# Antibody substitutions against a DUF3853 family protein

The target is a DUF3853 family protein from Flavobacteriales, possibly a single domain of it: MKKIDPQTPIWKLTVEEFLEIAKSLGLESRYEYGLKGLAKVLGCSVSKASEIKSTGILDEAIIQKGKIIIIDKQKVLELLAGK

The starting Fv, with heavy (HC) and light (LC) chains each numbered sequentially: VH: QVQLQQSGAELVKPGASVKLSCKASGYTFTKYSIYWVKQRPGQGLEWIGEINPKTGETNFNEKFKSKATLTVDKSSSTAYMQLSSLTSEDSAVYYCTRMTDVEYWGQGTLVTVSA VL: DIQMTQSPASLSVSVGETVTITCRASENIGENLAWYQQKQGKSPQLLVYAADILADGVPSRFSGSGSGTQYSLKINSLQSEDFGSYYCQHYSPFSITFGGGTKLEIK

Modelled complex:
């Protein structure tokens, strides 16, 4: 496992490094990766997850750059709760 | 019905500059970056760079950093690419694209650099 | 920088055959790989992203696979509309790299 210098600014991290830090801090249960990760959180097919994402309802739970997609599971649950 | 509509073909002389446009419709323009891709006749695809329409921030392929300038006009939902100091190596089709999990491409703009 | 080596450069095949196109990355790219089809005179079209997710509307005879540094696009039961050029692409938050392409010709 690669160790990240704790003084490294967050904007210098790759996606892989971010996920490794989250894992080492016990935050891995909060985030999922890609449409497969979203489908897992929603309990549906990848195709259905893509459809739901396209509505924009989950935008606050999604960090996206191009095809790189990171899902905040806690925010997904909050948004689906209708608040 | 997301659409990226590119400007028409350009015939330009060496040493000149050209500014290409890419008008987006059917989605919130500031939500996704616009990418630019070059394809010379009979050749493969090359990434030129990208621009975030919300912030104006850019990332470039180092090869094109001094050649291309990317801008946006939020009010018209239009991205622009200016190519400077044109040579015959710049003769190509240029595409704009929204490269996401649901991806859309412009139709391409042919630029021909000829004496 | 990441290099993408795509093979073969060209391929001549008959309708109904199964085709495999490969792409090798110079380092582990974490399945951040897409496949594109480009028919002559047209814009590229996304076929696959995340190594194996089929884009919406793409026929099921197309499939992507691979991990680490080696990736493949497979076309089962080739149709006449499948001729054209195919490109792999590595994507990251900061850059895009295309493979050199594969020209797929009928016969």

All structures here are predictions, and every change in binding comes from a model's scoring of them, not from measurement.

## HC V102K

HC V102K scores above the starting design and becomes the incumbent. Val102, in CDR-H3, has no stable contact with the target, whereas lysine lies against target Ser54 on a helix. A polar side chain probably suits this spot better than a hydrophobic one.

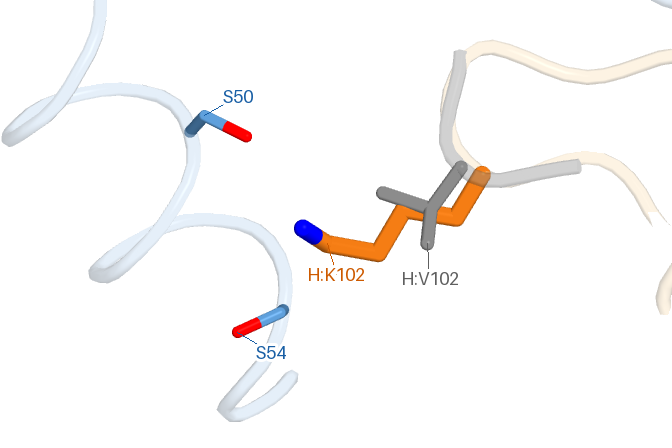
HC V102K, with the old side chain gray, the new one orange, and target Ser50 and Ser54 blue. In every panel, a dashed line is a polar contact in that particular model; the text follows the consensus of the predictions, so the two can differ.

## HC M99E and LC S92L

Together, HC M99E and LC S92L are predicted to be damaging, and both are dropped. In CDR-H3, Met99 only grazes target Gly66 and Lys67, while glutamate forms a salt bridge with Lys67. In CDR-L3, leucine loses serine's faint contact with target Ile68. Target Lys65 gains contacts with HC Ser33 and LC Phe94 but loses its hydrogen bond to the LC Pro93 backbone. Either substitution could be responsible.

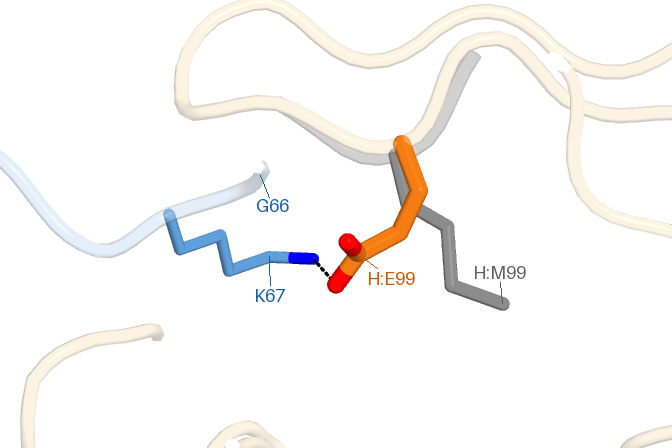
HC M99E beside target Gly66 and Lys67.

## HC D101P and LC D52N

The design with HC D101P and LC D52N scores far below the incumbent. HC Asp101 ordinarily pairs with target Lys53, hydrogen-bonds to Gln64 and rests against Ile69, while LC Asp52 pairs with target Lys36. The new complex cannot be placed reliably, so removal of the two charges and distortion of CDR-H3 by proline are only candidate explanations.

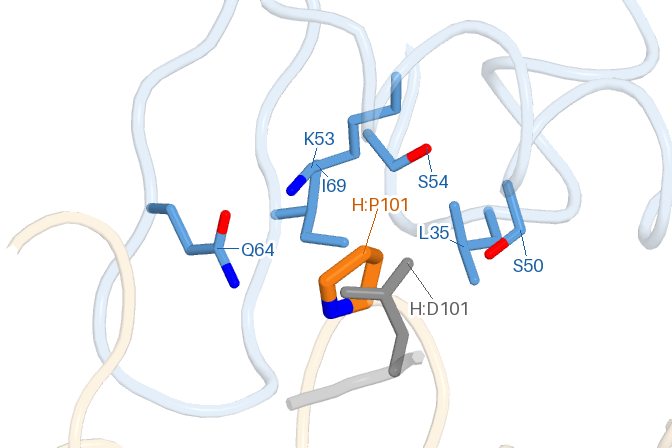
HC D101P with target residues including Lys53, Gln64 and Ile69.

## HC K102R

HC K102R leaves the score essentially unchanged. Arginine keeps the contact with target Ser54 and hydrogen-bonds to Ser50, a helical turn away, without evident benefit. Lysine stays.

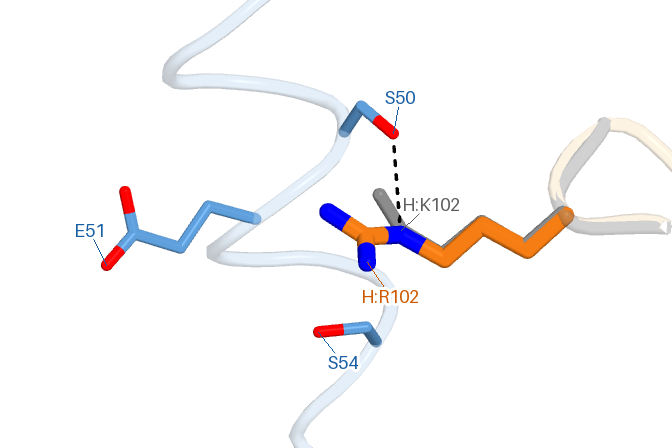
HC K102R near target Ser50, Glu51 and Ser54.

## HC Y32F and HC K102D

Combining HC Y32F with HC K102D is predicted to be tolerated, and the incumbent stands. In CDR-H1, Tyr32 brushes target Lys53 and Gln64, and phenylalanine brushes only Gln64. HC Asp102 gives up target Ser54. Since even a charge reversal is accepted in this pair, the earlier gain may owe more to replacing valine with something polar than to positive charge.

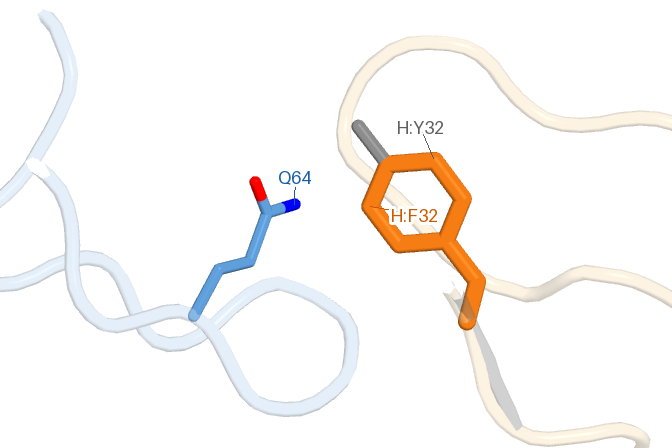
HC Y32F next to target Gln64.

## LC I53D

With LC I53D, the antibody is predicted to bind more weakly. Ile53, in CDR-L2, sits against target Lys36 and Val46. Aspartate adds a salt bridge to Lys36 but loses Val46, which suggests that the nonpolar packing is worth more than a second acid beside LC Asp52.

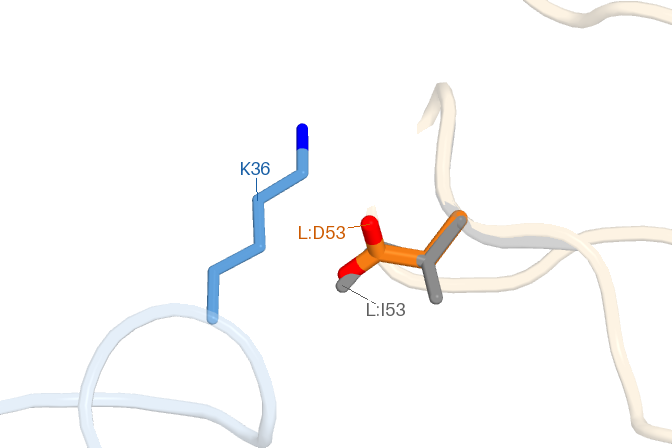
LC I53D alongside target Lys36.

## LC Y49F

LC Y49F is superior by the score and is carried forward. Either ring at this framework position lies against target Leu35 and Lys67, so the contacts do not explain the gain. Perhaps the tyrosine hydroxyl is costly to bury there.

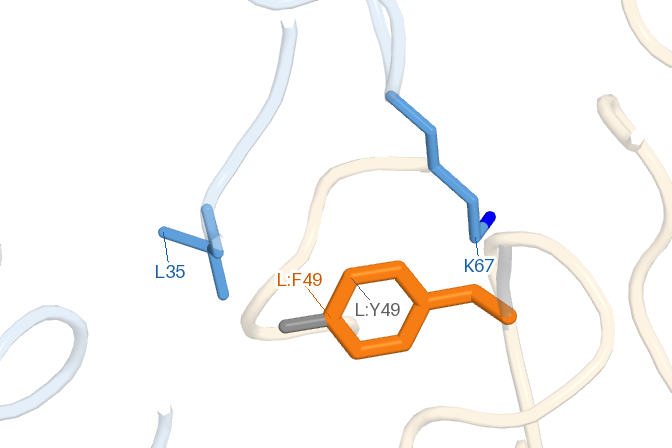
LC Y49F with target Leu35 and Lys67.

## HC D101N

HC D101N is predicted to be severely damaging. Asparagine keeps the hydrogen bond to target Gln64 and touches Leu35 instead of Ile69, but the salt bridge to Lys53 is gone. A hydrogen bond from HC Lys102 to target Ser50 also disappears. With side-chain size nearly unchanged, the missing charge is the likeliest cause.

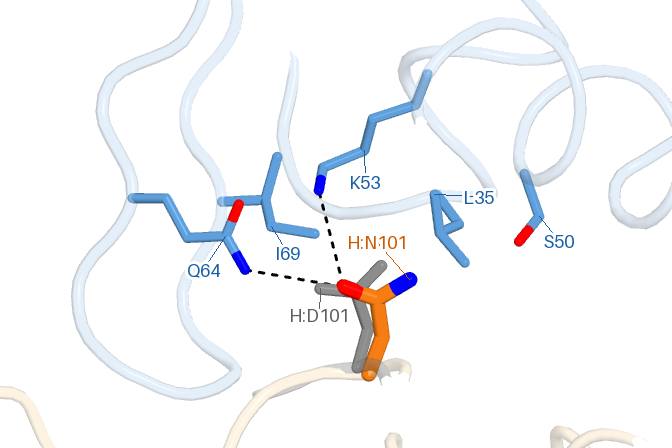
HC D101N among target Leu35, Ser50, Lys53, Gln64 and Ile69.

## HC E50D and HC D101E

The design carrying HC E50D and HC D101E is predicted to bind more tightly and becomes the incumbent. In CDR-H2, Glu50 pairs with target Lys65 in the starting model but by now only skims it; aspartate restores the salt bridge. HC Glu101 retains the bonds to target Lys53 and Gln64, and its longer chain lies against Leu35 and Lys53 in place of Ile69.

HC Tyr32, Ser33 and Tyr35 also settle onto target Gln64, Lys65 and Gly66, respectively. Both charges are preserved, so better geometry is a plausible reason, though neither substitution can be credited alone.

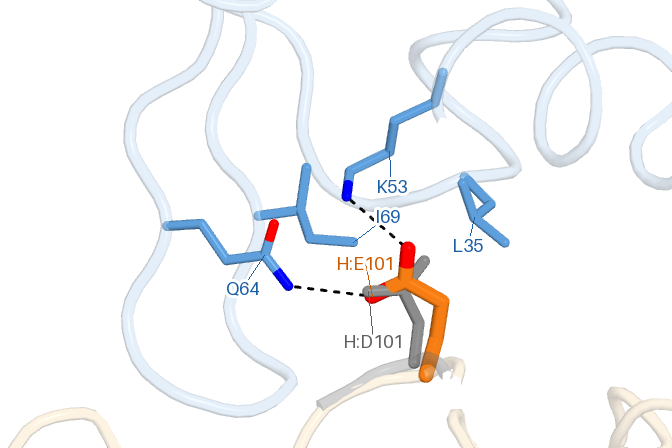
HC D101E among target Leu35, Lys53, Gln64 and Ile69.

## HC M99Y

HC M99Y scores level with the incumbent and is not kept. Tyrosine presses against target Gly66 and Lys67, which methionine scarcely reaches. Hydrogen bonds appear from HC Tyr35 to target Lys65 and from the HC Thr100 backbone to target Lys67. The newly acquired CDR-H1 packing is lost, however, possibly cancelling the benefit.

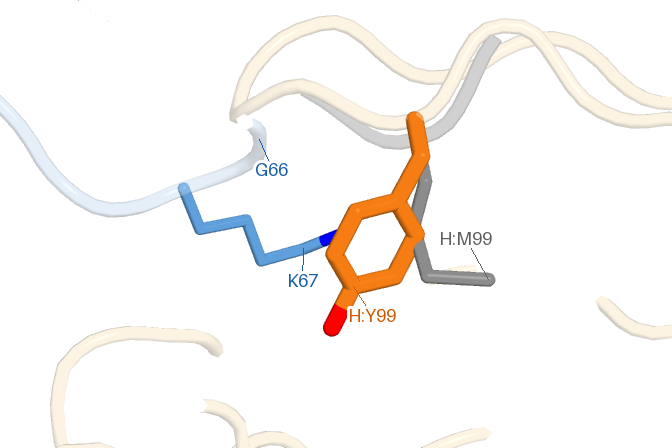
HC M99Y beside target Gly66 and Lys67.

## LC Y91V

By the score, LC Y91V is inferior. Tyr91, in CDR-L3, spans target Lys67 and Ile68, while valine reaches only Lys67. A new contact between LC Ala34 and that lysine apparently cannot make up for the ring.

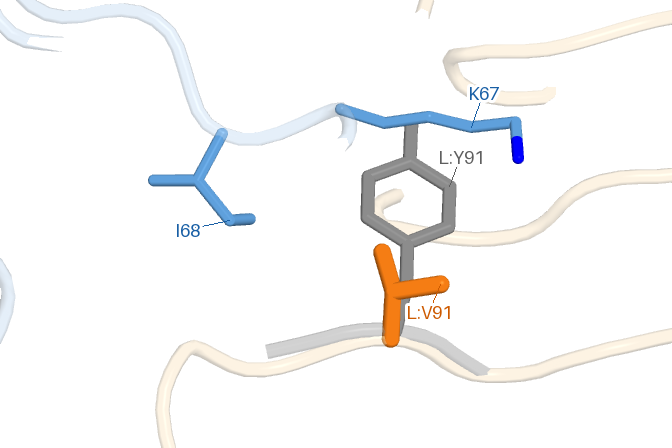
LC Y91V with target Lys67 and Ile68.

## LC P93E

LC P93E is predicted to be tolerated, with no gain, so proline remains. This CDR-L3 proline touches target Ile68 and hydrogen-bonds through its backbone to Lys65. Glutamate loses both and merely grazes target Thr14. The contacts leave it unclear why this costs so little.

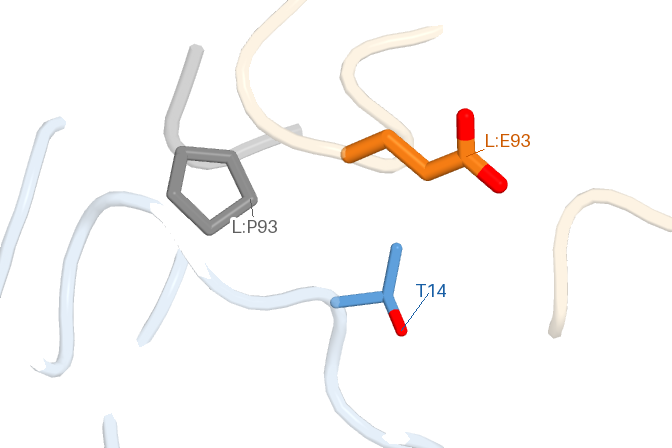
LC P93E near target Thr14.

## HC T100Y

The score hardly moves with HC T100Y, and the incumbent holds. Thr100, in CDR-H3, lightly touches target Gln64, Gly66 and Lys67. Tyrosine covers the first two and makes a backbone hydrogen bond to Lys67. As with HC M99Y, the CDR-H1 packing is lost, so added bulk seems to trade one set of contacts for another.

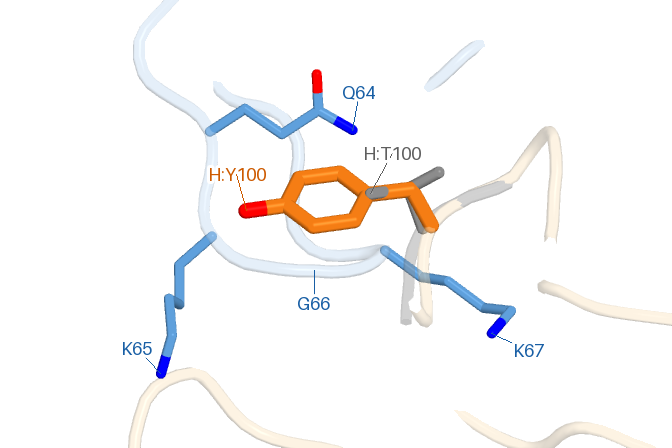
HC T100Y along target Gln64 through Lys67.

## HC S33D

HC S33D is predicted to be neutral and is not adopted. Aspartate keeps serine's packing against target Lys65 and adds a salt bridge, while the LC Pro93 backbone loses its bond to that lysine. With HC Asp50 already paired there, another acid may be redundant.

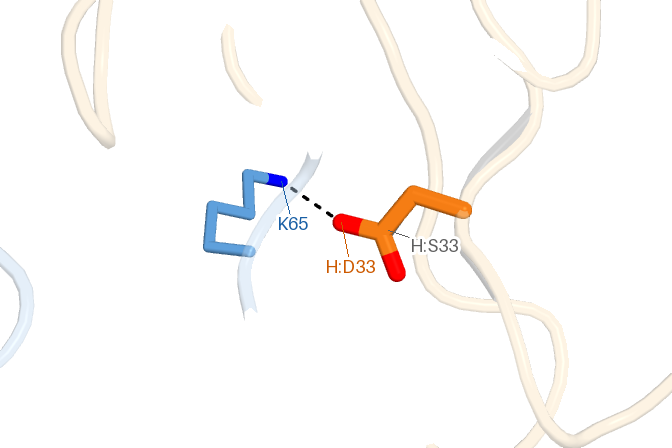
HC S33D next to target Lys65.

## HC Y32F

On its own, HC Y32F scores about the same as the incumbent. Both rings rest on target Gln64, so the hydroxyl appears dispensable. Tyrosine is retained.

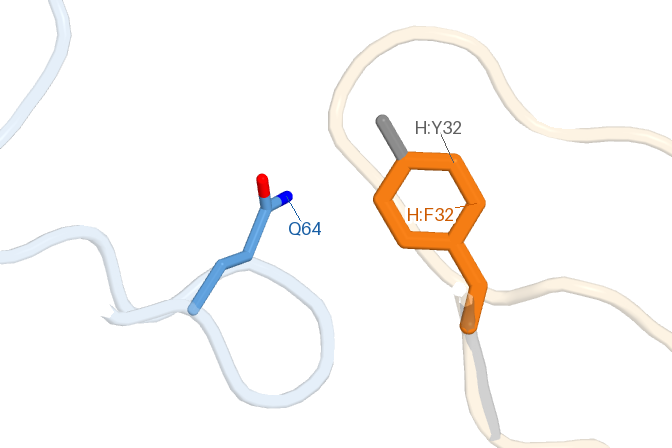
HC Y32F beside target Gln64.

## LC A50I and LC Y91F

LC A50I with LC Y91F is predicted to bind far more weakly. In CDR-L2, isoleucine presses on target Lys36, which alanine hardly meets, and LC Glu31 gains a salt bridge to that lysine. LC Phe91 keeps tyrosine's contacts with target Lys67 and Ile68. Nothing here accounts for the drop; crowding near Lys36 or loss of the hydroxyl might contribute.

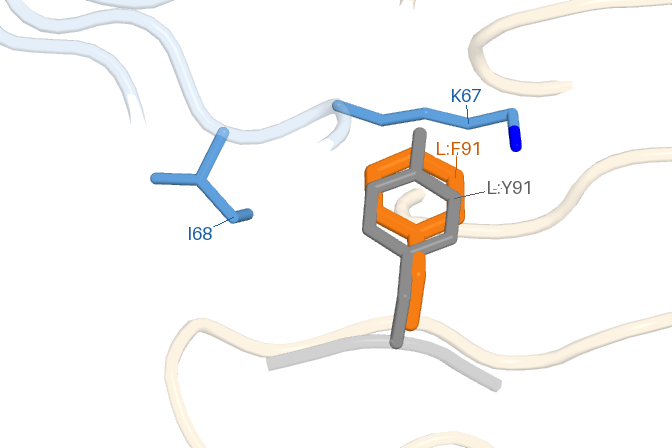
LC Y91F with target Lys67 and Ile68.

## HC T100Y and LC Y91E

Pairing HC T100Y with LC Y91E gives a design far inferior by the score. HC Tyr100 again covers target Gln64 and Gly66 as the CDR-H1 packing disappears. LC Glu91 leaves target Lys67 and Ile68 for Gly66. Because HC T100Y alone is neutral, replacing the LC ring with an acid probably does most of the harm.

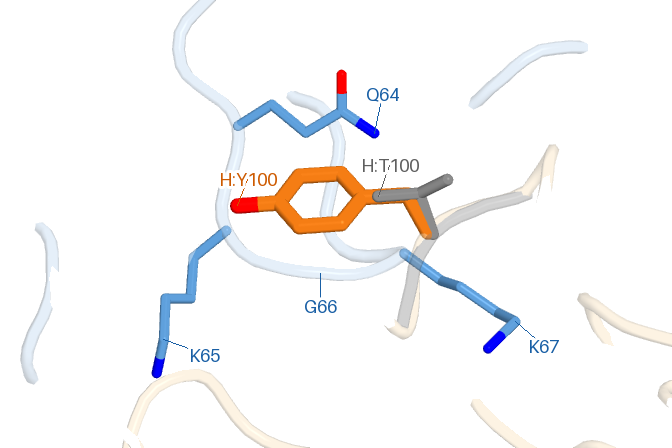
HC T100Y near target Gln64 through Lys67.

## HC T100H and LC D52E

HC T100H plus LC D52E scores below the incumbent. Histidine turns threonine's glancing contact with target Gln64 into a hydrogen bond, and LC Glu52 keeps the salt bridge to target Lys36 while adding packing. Meanwhile, HC Tyr32 loses target Gln64 and HC Lys102 loses target Ser54. Those losses may matter, but the substitutions' effects cannot be separated.

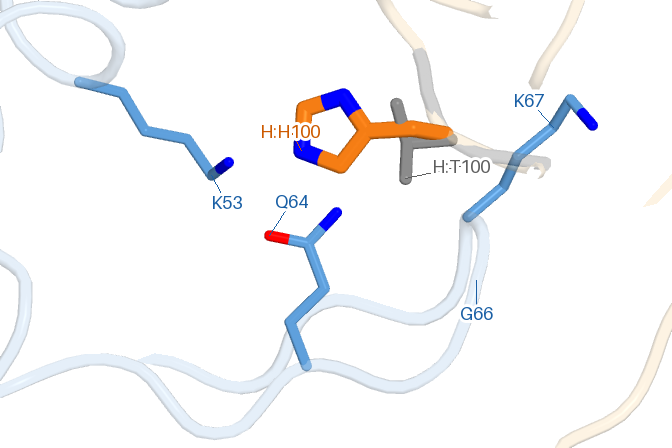
HC T100H among target Lys53, Gln64, Gly66 and Lys67.

## HC E50D, D101E and V102K with LC Y49F

The best design carries these four substitutions and scores far above the start, although its interface is predicted with only moderate confidence.

Its sequence: VH: QVQLQQSGAELVKPGASVKLSCKASGYTFTKYSIYWVKQRPGQGLEWIGDINPKTGETNFNEKFKSKATLTVDKSSSTAYMQLSSLTSEDSAVYYCTRMTEKEYWGQGTLVTVSA VL: DIQMTQSPASLSVSVGETVTITCRASENIGENLAWYQQKQGKSPQLLVFAADILADGVPSRFSGSGSGTQYSLKINSLQSEDFGSYYCQHYSPFSITFGGGTKLEIK

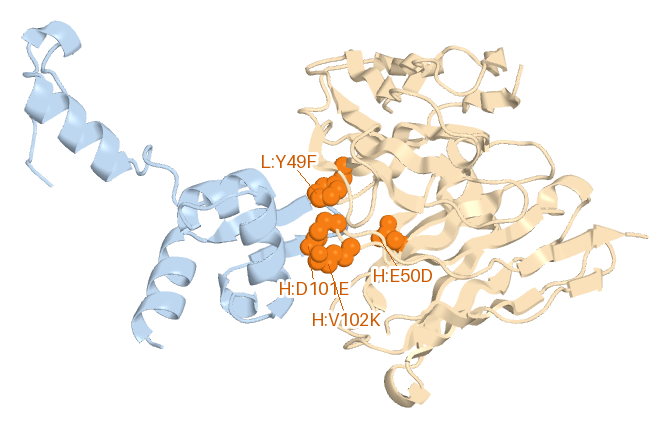
The final complex, with the target pale blue, the antibody pale orange and the substituted side chains as orange spheres.

## What this target wants

The predictions favor a well-placed acid for each of the site's lysines: HC Glu101 for target Lys53, HC Asp50 for Lys65, HC Glu103 for Lys67 and LC Asp52 for Lys36. The evidence is strongest for the charge at HC 101. HC Glu103 is never varied, nor is HC Lys31, which pairs with target Asp59.

Around those charges, they favor aromatic and aliphatic packing from the LC: Phe49 on target Leu35 and Lys67, Ile53 on Lys36 and Val46, and Tyr91 on Lys67 and Ile68. LC Tyr36 and Leu46 also help enclose target Lys67. HC 102 seems to prefer a polar side chain to valine, while HC 32, 33, 99 and 100 and LC 93 each accept some change without gain.

The predictions argue against neutralizing HC 101, removing the ring at LC 91, putting an acid at LC 53, or combining LC A50I with Y91F. Extra salt bridges to lysines that already have a partner bring no predicted improvement in these designs.